Interviewer: The target is a GAF domain-containing protein from Actinomycetota, possibly just one domain of it: MGSMSTESQPLTAALRDAALDALVGALREALDVGRCTLRLDRPGETFPVVHESRAPGVGTLIGETTVVLTGQPVVEAMLAGVPQVVQDDCATASDDPAFQRMLGVYGGMASQIVTAVRVDGELRGIVSLHQLGTARRWTAAETEAAARGAGLIGAVLAEAAR

The starting nanobody, numbered sequentially along its chain, is: QVQLVESGGGLVQTGDSLRLSCAASGRTDDIYVSGWFRQAPGKERELVAAISWEGDIEYYADFAKGRFTISRDNAKNMLYLRMSSLKPEDTAVYYCAAMVREKRGSQRERRRYWGQGTQVTVSS

Modelled complex:
């Protein structure tokens, strides 16, 4: 893992994006969920969904702008330093009105694992695994796999920043 | 604007239980996440457990899962950490922390406040 040449920055960005797509896809398949999203920190405050993997027939969240992330309980927890939020049953996880509206937009999301992607202690992204339709109980192995996947995503982001 | 005071630390033996308490005062209605951190000699401070003000979000570090329980009593402005099956490697200074959203004119600022810490020592 060496430093990258400045002459190869456009190719490096393409390789980074491909690596992130592959990691998001691998997480979705490994956890057997309908959708996995990676939101990235971008100038201007909003963590837009930038990478996404989804099963056939599952709606995309890329370009979704009606869910306001500021004030969402999970996002606020991540900003406060919480590394991971695990929700076996999203319908009963929070009474917060913004959270309940988000569930409606997310097309039947029943369970989720949300993991912070941090580089040098700073929140750079949020990776989310969405179980759709029927709620499920997450295992320790599954939450650990999500955390390791977030770590790999963080390593890709850290390498690109060099 | 928020003061945090920990208590309940002490010297205990392997296998014992201990409950840490954290009393919050000041502008406590702005707290949205509270947590416990610990720092052992020569190590970085690490998150032990966290809980949202509404209680709908809880997090535990791997070493704490199954042994530690975070809880809060908002009416009393108290945060607790019940620790069971304590091990010598749990020896550390334990810190209470609160994340606060404060309005400043039209802006919202996030600030973290710390307590002074309470020592937990677990003898073998």
């Amino acid at each position: 893992m060496g430093s990258m040449s400045t002459e190869s920055q456009p190719l490096t960005a393409a390789l980074r994006d491909a690596a992130l797509d592959a990691l998001v896809g691998a997480l979705r398949e490994a956890l057997d969920v309908g959708r996995c999203t990676l939101r990235l920190d971008r100038p201007g405050e909003t963590f837009p969904v930038v990478h996404e993997s989804r099963a056939p027939g599952v709606g995309t969240l890329i370009g979704e702008t009606t869910v306001v992330l500021t004030g969402q309980p999970v996002v606020e927890a991540m900003l406060a330093g919480v590394p991971q939020v695990v929700q076996d049953d999203c319908a009963t996880a929070s009474d917060d009105p913004a959270f309940q509206r988000m569930l409606g937009v997310y097309g039947g999301m029943a369970s989720q694992i949300v993991t912070a992607v941090r580089v040098d202690g700073e929140l750079r992204g949020i990776v989310s695994l969405h179980q759709l339709g029927t709620a499920r109980r997450w295992t320790a192995a599954e939450t650990e796999a999500a955390a390791r996947g977030a770590g790999l995503i963080g390593a890709v982001l850290a390498e690109a920043a060099r | 604007q928020v003061q945090l005071v920990e208590s309940g630390g002490g010297l205990v033996q392997t296998g014992d239980s201990l409950r840490l308490s954290c009393a919050a005062s000041g502008r406590t209605d702005d707290i949205y996440v509270s947590g416990w951190f610990r720092q052992a000699p020569g190590k970085e401070r690490e998150l032990v457990a966290a809980i949202s003000w509404e209680g709908d979000i809880e997090y535990y570090a791997d070493f704490a899962k199954g042994r530690f329980t975070i809880s809060r009593d908002n009416a009393k402005n108290m945060l607790y950490l019940r620790m069971s099956s304590l091990k010598p490697e749990d020896t550390a200074v334990y810190y209470c922390a609160a994340m606060v959203r404060e309005k400043r004119g039209s802006q919202r600022e996030r600030r973290r406040y710390w307590g002074q810490g309470t020592q937990v020592t677990v003898s073998s």

Designer: Every structure and binding effect here is computed, and none is measured in a laboratory.

Interviewer: Does V33T+M99F favour or disfavour binding, with the starting design as the reference?

Designer: It is predicted to disfavour binding strongly. In the reference, V33 in CDR1 and M99 in CDR3 both rest against target A80. The variant has no reliable placement. Added polarity or a rigid ring may suit that small nonpolar spot poorly.

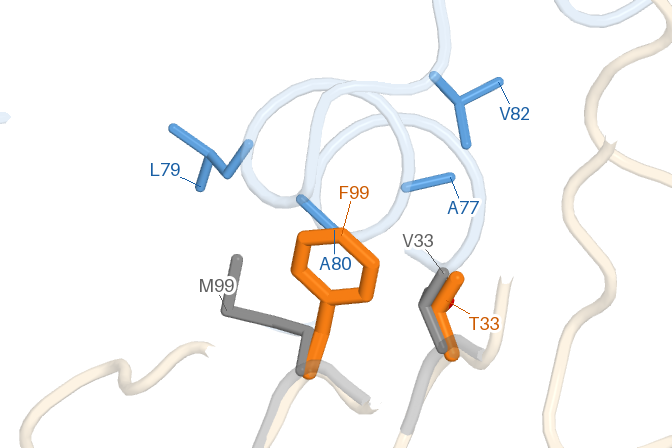
V33T+M99F is overlaid on the reference pose near target A77, L79, A80 and V82, with old side chains gray, new ones orange and target residues blue. Dashes in these pictures mark polar contacts in a single prediction; a bond that most other predictions lack is treated as absent in the text.

Interviewer: What would you expect from I57T+R101G?

Designer: Expect much weaker binding. I57 in CDR2 lies against target P73, V74, A77 and V85, while R101 in CDR3 forms a salt bridge with target E76. Threonine offers less hydrophobic surface and glycine has no charge, so either could explain why no convincing complex emerges.

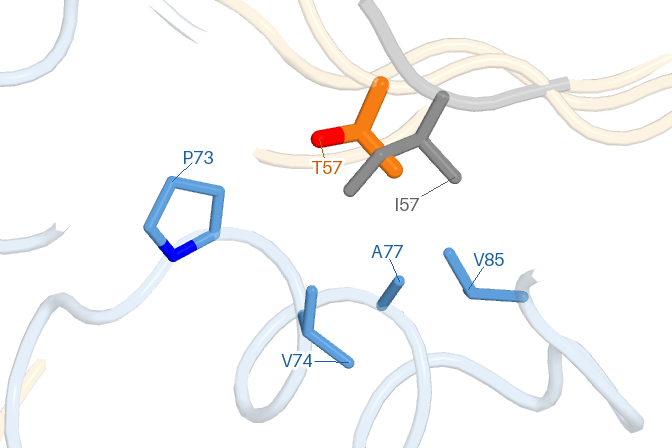
I57T is shown with target P73, V74, A77 and V85.

Interviewer: True or false: with V33T+Y59A, the binder falls short of the reference.

Designer: True, predicted binding is far weaker, and the docking is uncertain. Y59 in CDR2 covers target V82, P83 and Q84, which alanine is probably too short to do. But V33T is present again and could also be responsible.

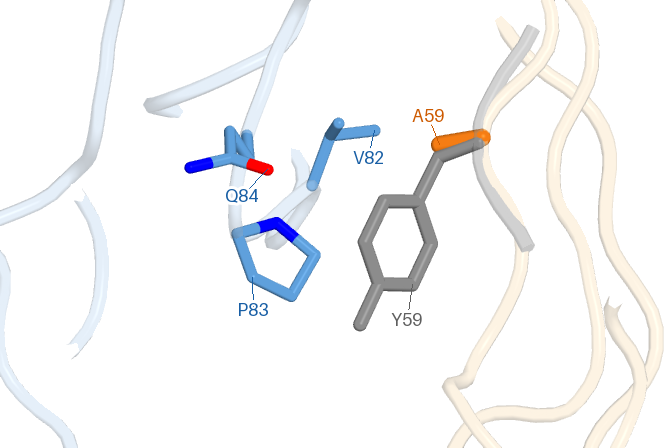
Y59A is overlaid on the reference pose beside target V82, P83 and Q84.

Interviewer: Is the I57S+R110Y variant a stronger binder than the reference?

Designer: No, it is modelled as much weaker, without a dependable binding position. Serine removes most of I57's hydrophobic bulk. Tyrosine removes the charge of R110 in CDR3, which pairs with target E76 while touching L79. This variant cannot separate those effects.

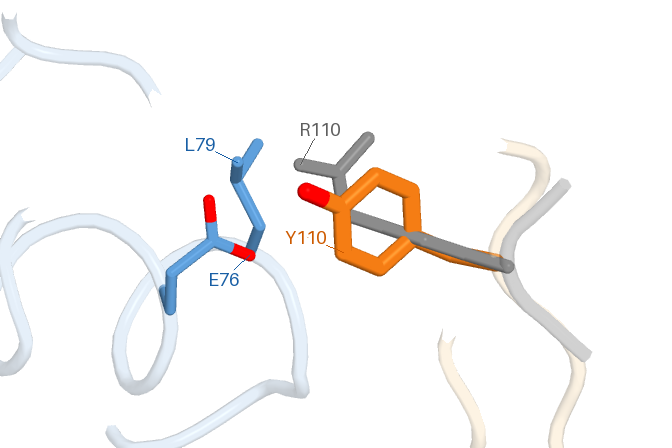
R110Y is overlaid on the reference pose beside target E76 and L79.

Interviewer: How does Y32V+R108I affect binding?

Designer: The prediction strongly favours it, and it becomes the reference. Y32 in CDR1 lies against target E76 and A80, whereas valine only grazes E76. In CDR3, R108 has no lasting contact, and isoleucine brushes target T70. Binder L47, I57 and Y59 lose their contacts with target P83, A77 and Q84, respectively. These contacts hardly explain so large a gain, and neither replacement can be credited alone.

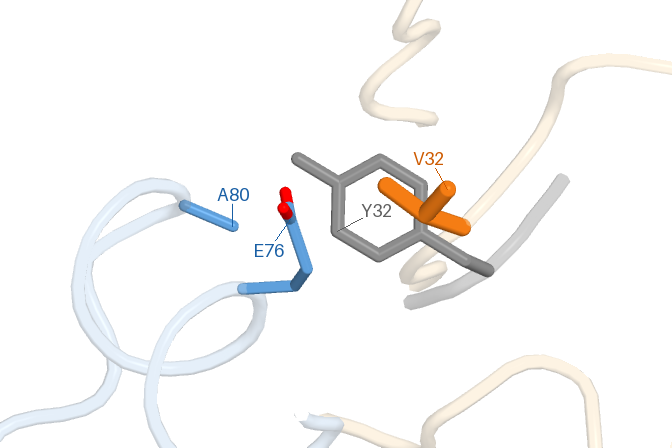
Y32V is shown with target E76 and A80.

Interviewer: What should we expect if R101G+R110P is applied?

Designer: Probably far weaker binding, as the model cannot settle on a complex. Both arginines form salt bridges with target E76, so that acid would lose these partners together. Proline may also distort CDR3.

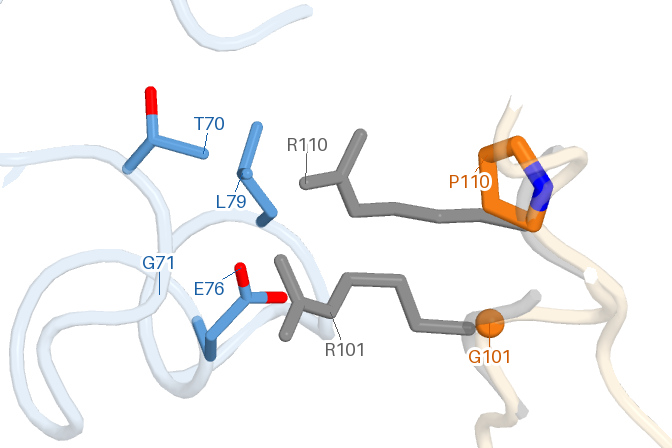
R101G+R110P is overlaid on the reference pose near target T70, G71, E76 and L79.

Interviewer: True or false: R110Y alone leaves the binder worse than the reference.

Designer: False; it is predicted to bind better and is carried forward. The salt bridge goes, but tyrosine hydrogen-bonds to target E76 and the backbone of G71 while lying against T70, E76 and L79. A ring with a polar tip seems to suit this mixed surface. Binder I57 regains target A77, I108 settles against T70, and R112 adds a hydrogen bond to the L79 backbone. That points to I57S as the earlier problem, although the background differs too.

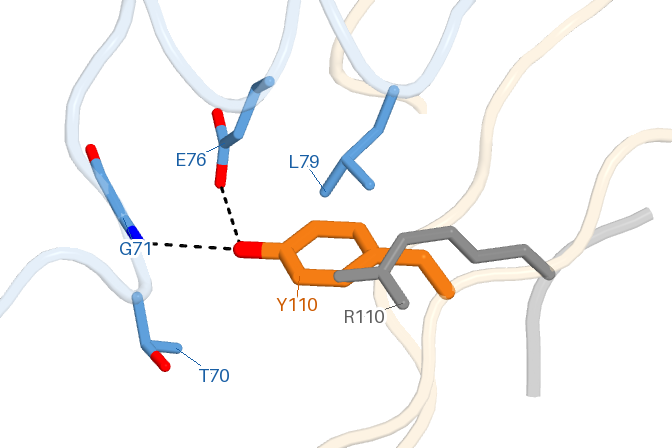
R110Y is shown with target T70, G71, E76 and L79.

Interviewer: Does V100T+S106G make a stronger binder?

Designer: Yes, stronger by prediction, and it is the new reference. Neither CDR3 position holds a steady contact with the target before or after, but binder M99 now also reaches target E76. The loop may adjust its shape, though I cannot say which replacement matters.

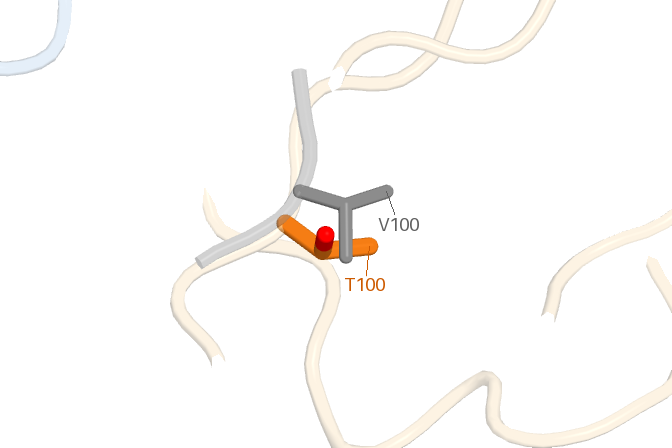
V100T is shown, with no target residue close enough to draw.

Interviewer: Does E58I favour or disfavour binding?

Designer: Neither, according to the model, so the reference keeps E58. This CDR2 position lies between the contact residues I57 and Y59, yet neither glutamate nor isoleucine engages the target consistently, which probably explains the indifference.

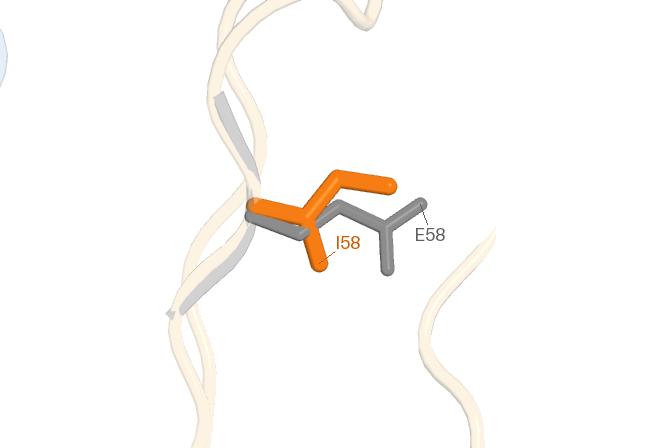
E58I is shown, with no target residue near enough to include.

Interviewer: What do you expect with M99V+R112L?

Designer: Expect much weaker binding. M99 spans target E76, L79 and A80, while the shorter valine reaches only A80. R112 in CDR3 touches target A80 and hydrogen-bonds to the backbone of L79 and A80. Leucine's side chain cannot make such bonds, and it loses steady contact. The binder also shifts position, and either replacement could contribute.

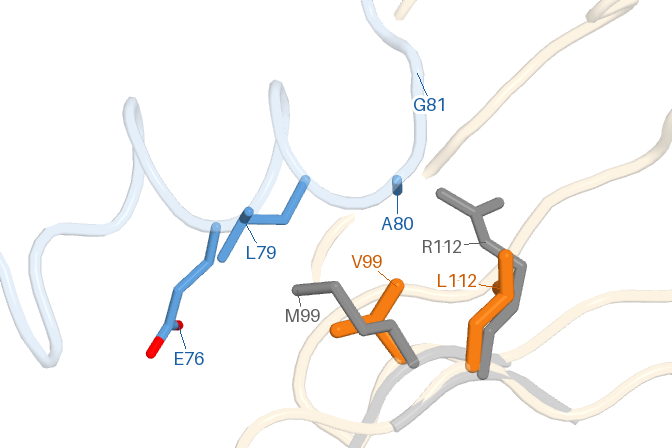
M99V+R112L is shown with target E76, L79, A80 and G81.

Interviewer: True or false: with I108F+Y110F, the binder no longer matches the reference.

Designer: True, computed binding is far weaker. F108 loses isoleucine's contact with target T70. F110 still lies against T70 and L79 but, lacking a hydroxyl, makes no hydrogen bond to G71 or E76. That suggests the hydroxyl matters, though I108F clouds the comparison.

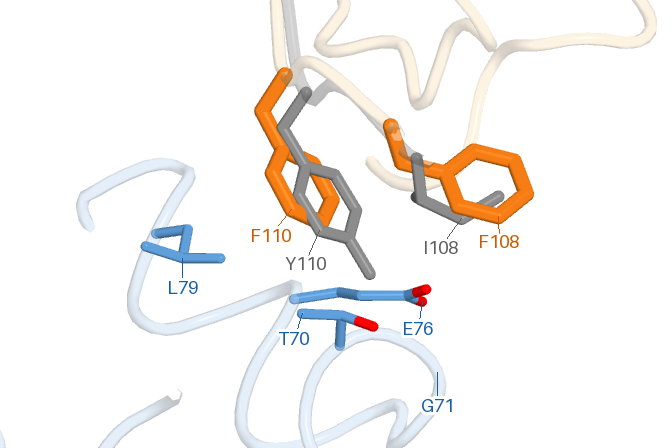
I108F+Y110F is shown with target T70, G71, E76 and L79.

Interviewer: Is R101Y+Y110T stronger than the reference?

Designer: No, it is predicted to be much weaker, with no trustworthy arrangement on the target. Tyrosine cannot reproduce R101's salt bridge to target E76. Threonine keeps a hydroxyl at binder position 110, but probably lacks the reach for target G71 and E76.

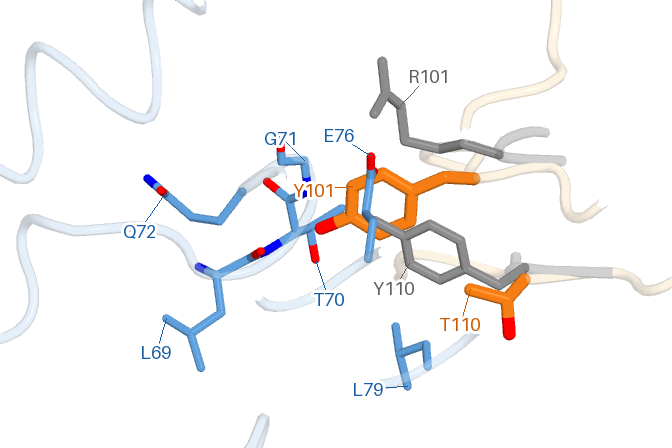
R101Y+Y110T is overlaid on the reference pose near target L69, T70, G71, Q72, E76 and L79.

Interviewer: Which way does V33H+R101F move binding?

Designer: The prediction strongly disfavours it and leaves its placement unresolved. V33 sits against target E76 and A80 in the reference, where histidine may be too bulky or polar. Phenylalanine again removes R101's pairing with E76. Either could be costly.

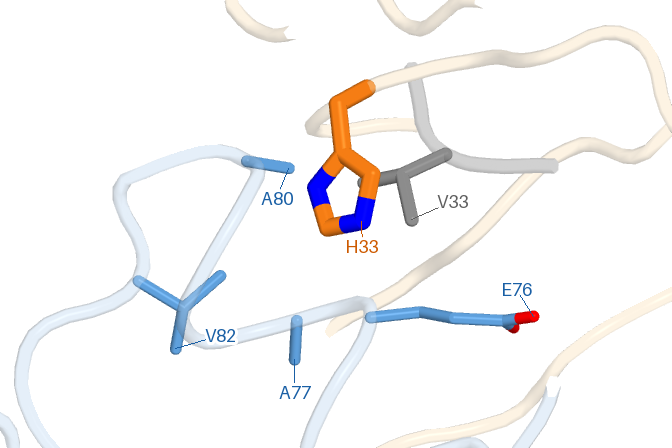
V33H is shown with target E76, A77, A80 and V82.

Interviewer: What would you expect from Y110D?

Designer: Much weaker binding is likely, and no credible complex forms. Aspartate gives up the ring lying against target T70 and L79, and would bring a negative charge near E76, probably repelling it.

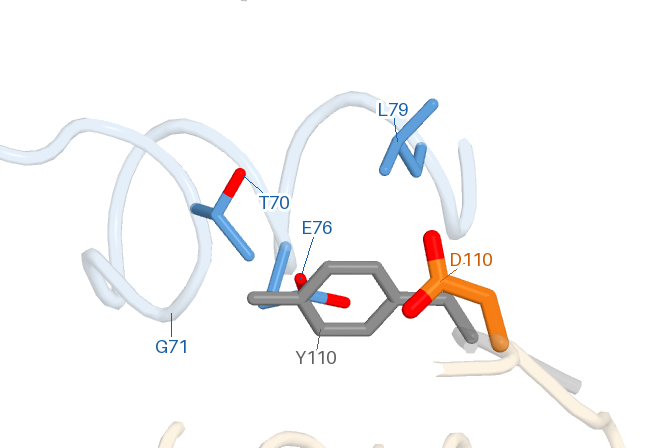
Y110D is shown with target T70, G71, E76 and L79.

Interviewer: True or false: Y110K binds less well than the reference.

Designer: True, far less well in the prediction, again without a secure placement. Lysine could in principle pair with target E76, so positive charge alone seems insufficient. Tyrosine and the original arginine both offer a flat group that can donate hydrogen bonds, which may be what lysine lacks.

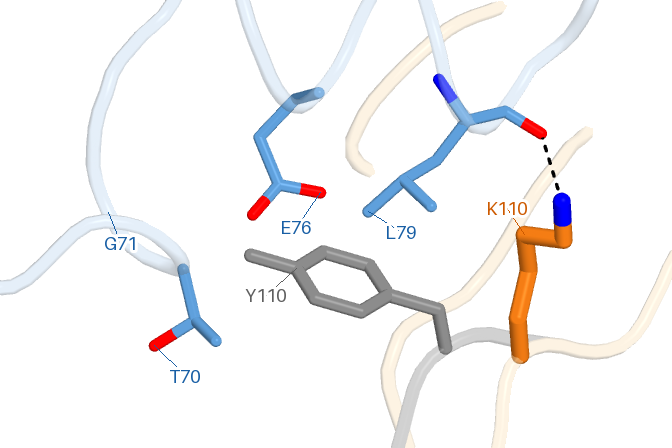
Y110K is shown with target T70, G71, E76 and L79.

Interviewer: Which design comes out best overall?

Designer: The one carrying Y32V+V100T+S106G+R108I+R110Y, with a confidently modelled interface and far better predicted binding than the start: QVQLVESGGGLVQTGDSLRLSCAASGRTDDIVVSGWFRQAPGKERELVAAISWEGDIEYYADFAKGRFTISRDNAKNMLYLRMSSLKPEDTAVYYCAAMTREKRGGQIEYRRYWGQGTQVTVSS

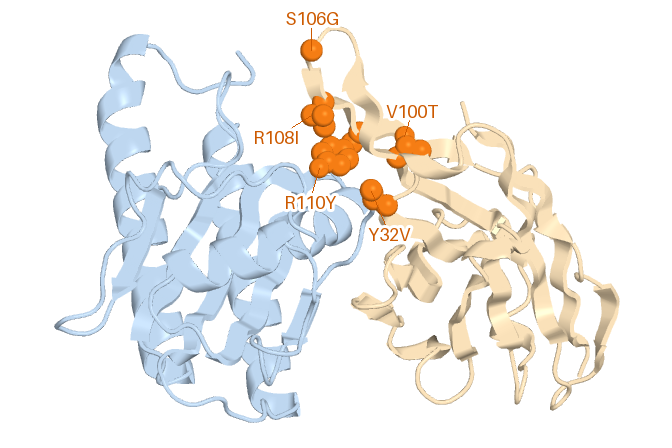
The whole final complex shows the target in pale blue, the binder in pale orange and side chains differing from the start as orange spheres.

Interviewer: What does this target want from a binder?

Designer: The predictions favour covering the helical surface around target E76, L79 and A80, with polar partners where needed. The clearest preference is tyrosine at binder position 110, combining nonpolar contact with hydrogen bonds to target G71 and E76.

The remaining advice rests on paired replacements and is less certain. Keep binder R101 for the E76 salt bridge and R112 for the L79 and A80 backbone. Use compact nonpolar residues at 32 and 33, a long flexible methionine at 99, and isoleucine at 108 beside target T70, and retain T100 and G106 together. In CDR2, keep hydrophobic I57 against target P73, V74 and A77, and aromatic Y59 against V82 and P83. Binder D56 hydrogen-bonds to target S94 and framework L47 touches V82, but neither is varied here.

The predictions argue against aspartate or lysine at 110, and more tentatively against losing its hydroxyl, removing the charge at 101 or 112, shrinking 57 or 59, or making 33 polar.